A binder for this site on a Sphingomonas DUF192 domain-containing protein had to reconcile two kinds of chemistry. The surface mixed greasy side chains, which favor burial, with charged ones, which are costly to pull from water unless they find a partner.

Target sequence: MVVAGAAGATTIRVENHSAATLSLSAHDATGGLQRQLRGTLLPHASTFVRRPGGKVLALRREADKHLFDIVVTSEDGRGCRFRTVAEQHSEEWVLIIPVAHPIGTGRCEARTGRTIGDFVFIAS

Starting antibody Fv: VH: EVQLVESGGDLVKPGGSLKLSCAASRFTISGYLMSWVRQTPDKRLEWVATIFKKPDYTYYPDSVKGRFTISRDNAKNTLYLQMSSLRSEDTAMYYCARLEGNVIDYWGQGTSVTVSS VL: DVVMTQTPLSLPVSLGDQASISCRSSQSLLGRKGNYQLHWYLQKPGQSPKVLMYKASNRASGVSDRFSGSGSGTDFTLKISRVEAEDLGVYFCSQGLDLPVTFGAGTKLELK

Nothing was measured: every structure was computed, and every binding outcome was inferred from those predictions. Residues are numbered sequentially along each chain, not by an antibody convention.

At the start, target Trp93 touched heavy-chain Leu33, Phe52, Leu99 and Asn102, along with light-chain Leu99 and Val101. Heavy-chain Tyr57 lay against target Leu95, Ile97 and Ile116, while light-chain loops met target Glu91 and Glu92.

The first variant combined heavy-chain N102E with light-chain N35H, and the predicted outcome was a gain. In CDR-H3, Asn102 had only rested against target Trp93. The longer Glu102 kept that contact and hydrogen-bonded to target Ser90 and the backbone of Glu91 and Glu92, plausibly offsetting the cost of placing an acid among acids. His35 in CDR-L1 retained the bond to target Glu91. Neither edit was tested alone, and both entered the working design.

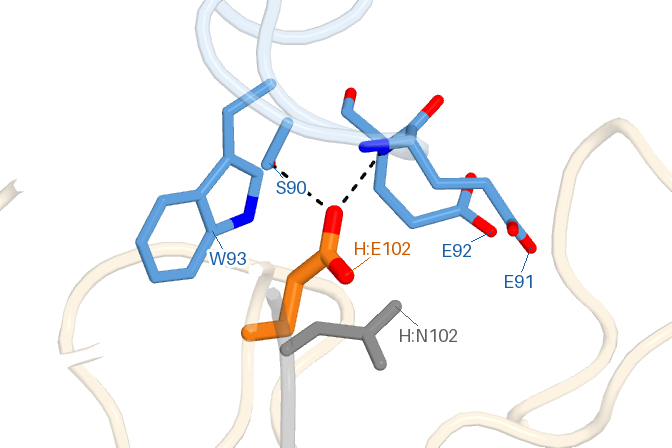
Heavy-chain N102E beside target Ser90, Glu91, Glu92 and Trp93, with the old side chain gray, the new one orange and target residues blue. These views use one predicted model apiece and draw its polar contacts as dashes; some don't hold up in repeat predictions, and the text doesn't count them.

Heavy-chain F52T, Y59E and E102Y, together with light-chain Q37M, greatly weakened predicted binding. Phe52 had packed against target His89, Leu95 and Ile116, Tyr59 had grazed Ile116, and Glu102 and Gln37 had hydrogen-bonded to the acidic loop. Losing aromatic and polar contacts together probably cost too much, but no reliable complex emerged to apportion the blame. The edits were discarded.

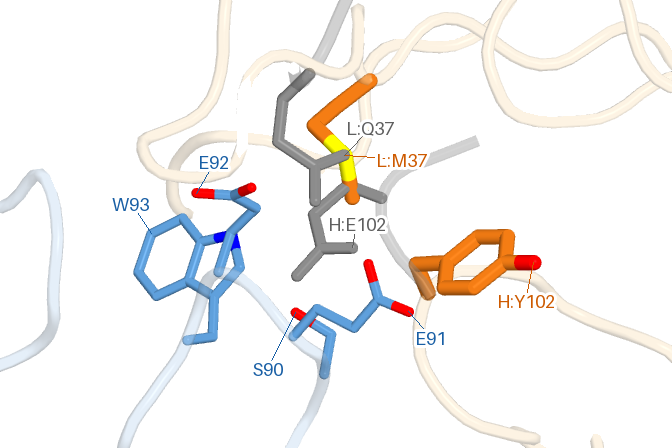
Heavy-chain E102Y and light-chain Q37M with target Ser90, Glu91, Glu92 and Trp93.

With heavy-chain L99P and light-chain G96D, predicted binding went down. Both original residues met target Trp93, Leu99 through packing and Gly96 through a backbone hydrogen bond. Proline may have distorted CDR-H3, or aspartate may have brought an unwelcome charge to CDR-L3. The model could not place this variant with confidence, and it was dropped.

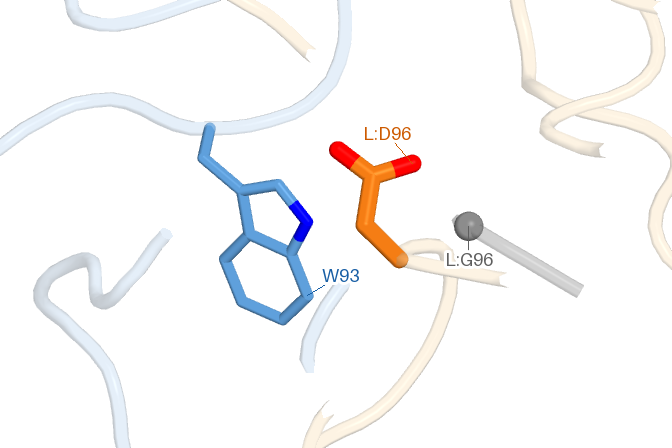
Light-chain G96D with target Trp93.

Light-chain G96A alone was likely a wash in the model. Alanine preserved the backbone bond to target Trp93, suggesting room for a methyl group. Light-chain Arg32 gained a bond to the target Glu91 backbone, while heavy-chain Lys65 left target Thr115. The working design kept glycine.

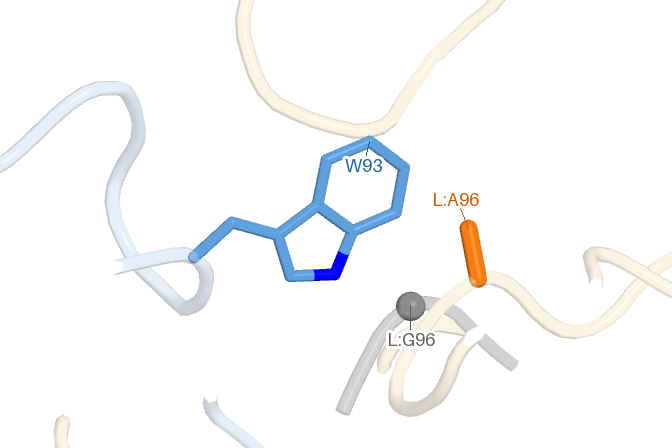
Light-chain G96A with target Trp93.

Predicted binding after light-chain L97Y was about the same. In CDR-L3, Leu97 had packed against target Arg60 and Glu92 and bonded through its backbone to Trp93. Tyrosine retained only the Arg60 contact but added a hydrogen bond there, apparently an even trade. It was not adopted.

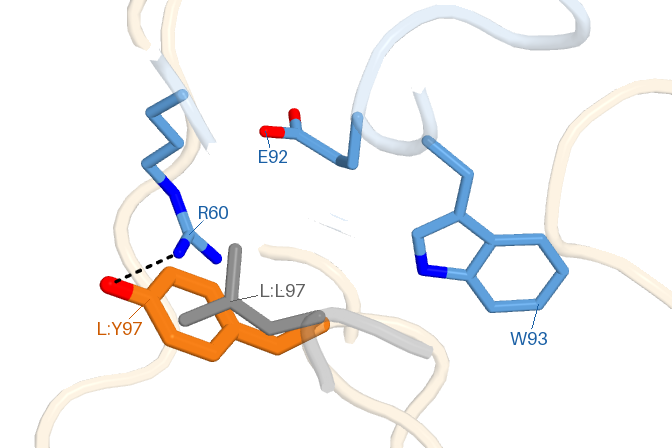
Light-chain L97Y with target Arg60, Glu92 and Trp93.

For heavy-chain E102D, the computed outcome against the working design was a loss. Aspartate still touched target Trp93, but the bonds to Ser90 and the Glu91 and Glu92 backbone vanished, as did light-chain Leu97's bond to Trp93. With the same charge and one methylene fewer, it probably lacked the reach. Glutamate stayed.

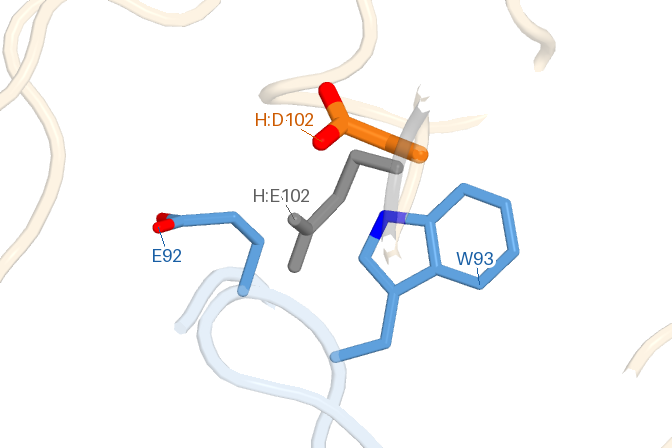
Heavy-chain E102D with target Glu92 and Trp93, the old binder laid onto the new pose.

The consequence of heavy-chain F52I with light-chain R32H was weaker predicted binding. In CDR-H2, isoleucine held target His89 and Leu95 but lost Ile116, and nearby Tyr57 lost its contacts with target Ile97 and Thr112. His32 exchanged arginine's bond to target Gln88 for further contacts with Glu91 and Glu92. Poorer hydrophobic packing may have outweighed these, although the edits were not separated. Neither was kept.

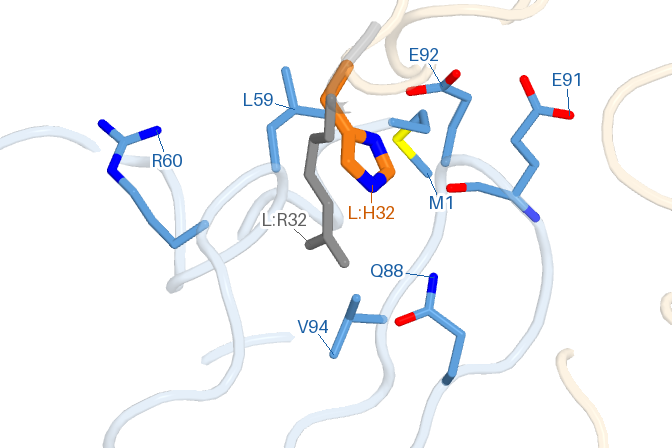
Light-chain R32H with target Leu59, Arg60, Gln88, Glu91 and Glu92 among the surrounding residues.

When heavy-chain G101S and I104V were combined with light-chain L30Y and L97D, predicted binding went up. Gly101 had merely brushed target Ser90, whereas serine's hydroxyl offered a partner to Glu91, and a hydrogen bond formed. Asp97 traded leucine's contacts for a salt bridge with target Lys55. Positions 104 and 30 made no lasting contact before or after. Elsewhere, heavy-chain Phe52 gained packing on target Trp93, while light-chain His35 and Gln37 lost their bonds to Glu91. Credit could not be divided, and all four edits were carried forward.

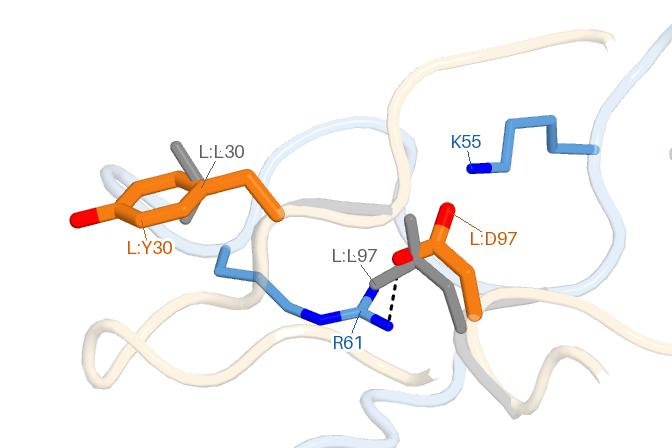
Light-chain L97D and L30Y with target Lys55 and Arg61, the old binder laid onto the new pose.

Light-chain G96A, tried again on this new background, was likely an improvement according to the model. The backbone bond to target Trp93 again persisted. Light-chain Tyr30 now packed against target Leu59, although Asp97 lost its salt bridge and Arg32 drew near the like-charged target Arg60. These contacts did not clearly explain the gain, but the contrast with the earlier wash suggested that alanine's value depended on its neighbors. It joined the working design.

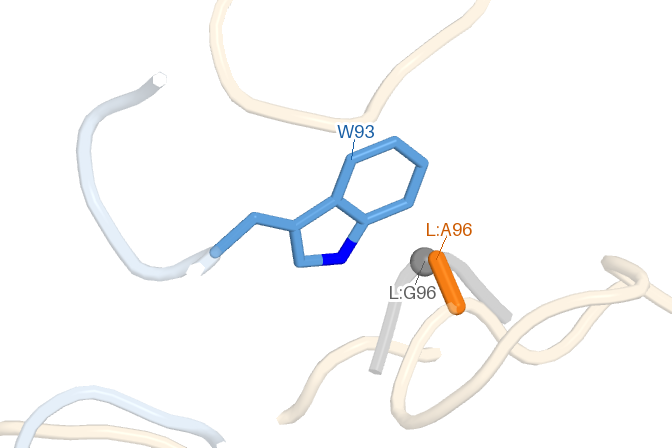
Light-chain G96A with target Trp93.

Binding after heavy-chain D56N was predicted to be weaker. Asp56 in CDR-H2 had no persistent target contact, and asparagine only skimmed target Thr112. Heavy-chain Lys65 lost its packing on target Arg114, and light-chain Tyr30 left Leu59. The effect may have been indirect, since local contacts did not account for it. Aspartate remained.

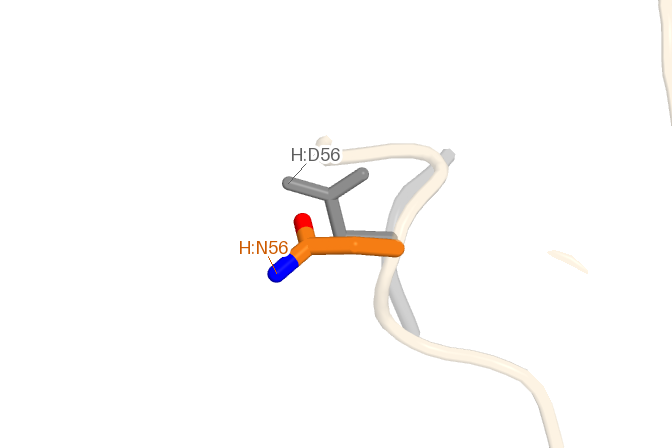
Heavy-chain D56N, with no target residue close enough to be drawn.

Heavy-chain S101G and E102S with light-chain Y30L and R32K gave a predicted loss. The CDR-H3 edits removed the hydrogen bonds to target Ser90, Glu91 and Glu92, leaving mainly Ser102's packing on Glu92 and Trp93. Leu30 gave up tyrosine's contacts with target Leu59 and Arg61, and Lys32 lacked arginine's salt bridges to Glu91 and Glu92. Salt bridges gained elsewhere apparently did not compensate, and the variant was set aside.

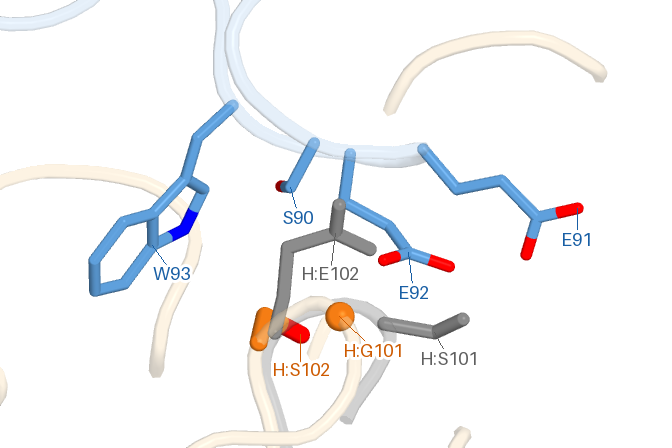
Heavy-chain E102S and S101G with target Ser90, Glu91, Glu92 and Trp93.

Heavy-chain Y57H and Y59R with light-chain D98F and L99F sharply weakened modelled binding. Tyr57 had covered target His89, Leu95, Ile97, Thr112 and Ile116, and Tyr59 had touched Val56 and Ile116. Asp98 had bonded to the backbone of target Val56 and Leu57, which phenylalanine's side chain cannot do, while Leu99 had fitted against those residues and Trp93. No trustworthy arrangement was found, so the new contacts were unknown. The working design stood.

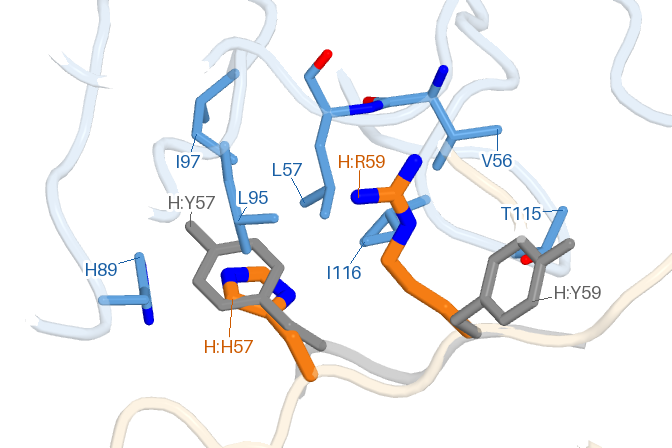
Heavy-chain Y57H and Y59R with target Val56, Leu57, His89, Leu95, Ile97, Thr115 and Ile116, the variant laid onto the earlier design's pose.

With heavy-chain Y57H, Y59F and S101E plus light-chain L99W, predicted binding went down steeply. Again the complex could not be modelled confidently. Histidine may have covered the hydrophobic patch poorly, Glu101 may have repelled target Glu91, and tryptophan may have crowded leucine's space. This variant and the previous one shared Y57H and an enlarged light-chain residue 99, making both suspect without isolating either. Nothing was retained.

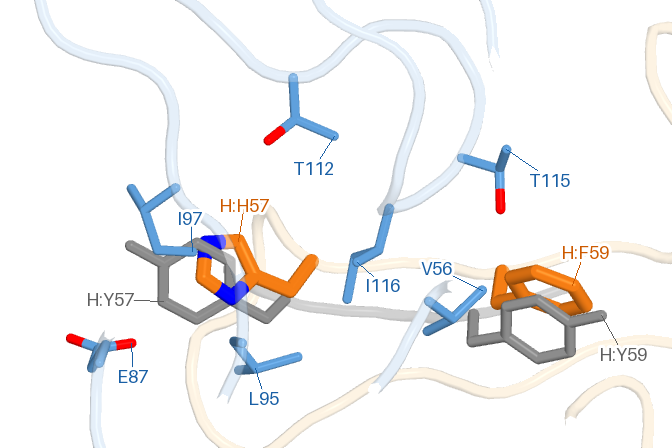
Heavy-chain Y57H and Y59F with target Val56, Glu87, Leu95, Ile97, Thr112, Thr115 and Ile116.

Light-chain R32S with A56V was likely an improvement in predicted binding. Arg32 had formed salt bridges with target Glu91 and Glu92 but sat close to Arg60, whereas serine only grazed Arg61. Position 56 in CDR-L2 made no sustained contact either way, and light-chain Asp97 gained a backbone bond to target Lys55. Relieved repulsion may have helped, though valine's share was unknown. Both edits were kept.

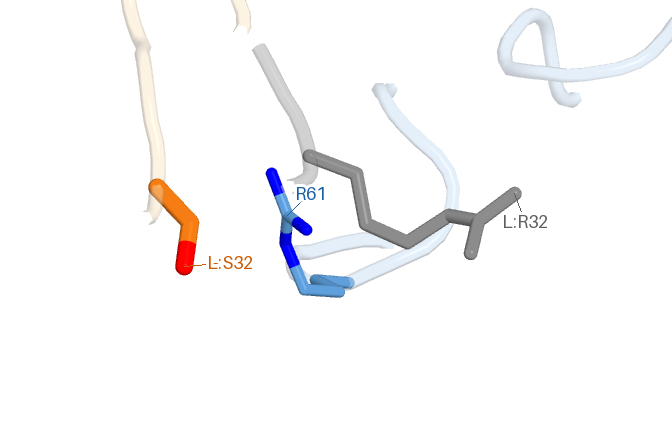
Light-chain R32S with target Arg61, the old binder laid onto the new pose.

That variant was the best overall, with a confidently modelled interface and far better predicted binding than the start. It carried heavy-chain G101S, N102E and I104V, and light-chain L30Y, R32S, N35H, A56V, G96A and L97D.

Final design: VH: EVQLVESGGDLVKPGGSLKLSCAASRFTISGYLMSWVRQTPDKRLEWVATIFKKPDYTYYPDSVKGRFTISRDNAKNTLYLQMSSLRSEDTAMYYCARLESEVVDYWGQGTSVTVSS VL: DVVMTQTPLSLPVSLGDQASISCRSSQSLYGSKGHYQLHWYLQKPGQSPKVLMYKVSNRASGVSDRFSGSGSGTDFTLKISRVEAEDLGVYFCSQADDLPVTFGAGTKLELK

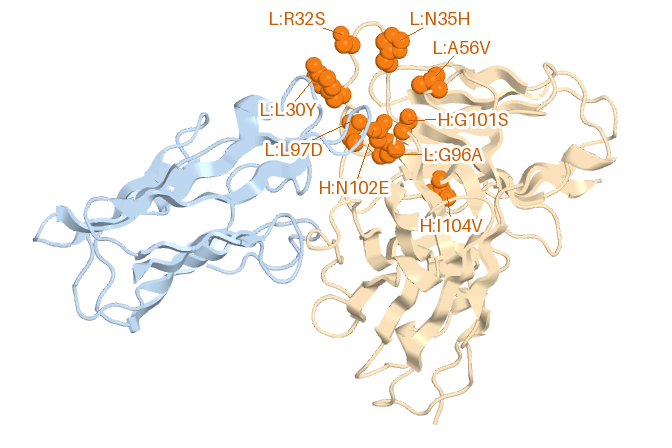
The whole final complex, with the target pale blue, the binder pale orange and side chains that differ from the start as orange spheres.

The predictions favored a hydrophobic cradle for target Trp93, built from heavy-chain Leu33, Phe52 and Leu99 and light-chain Leu99 and Val101. Heavy-chain aromatics at 52, 57 and 59 covered the patch formed by target Val56, Leu57, Leu95, Ile97 and Ile116. The target's Ser90 to Glu92 loop favored well-placed hydrogen bonds, most clearly from glutamate at heavy-chain 102, accompanied by serine at 101. The best light chain had tyrosine at 30 against target Leu59, a small neutral residue at 32, alanine at 96, and aspartates at 97 and 98 along target Lys55 to Leu57.

The predictions argued against shortening heavy-chain Glu102 or changing heavy-chain Asp56 to asparagine. More tentatively, because the edits came in groups, they disfavored shrinking heavy-chain Phe52 or Tyr57, enlarging light-chain Leu99, and placing proline or charge at the contacts cradling target Trp93.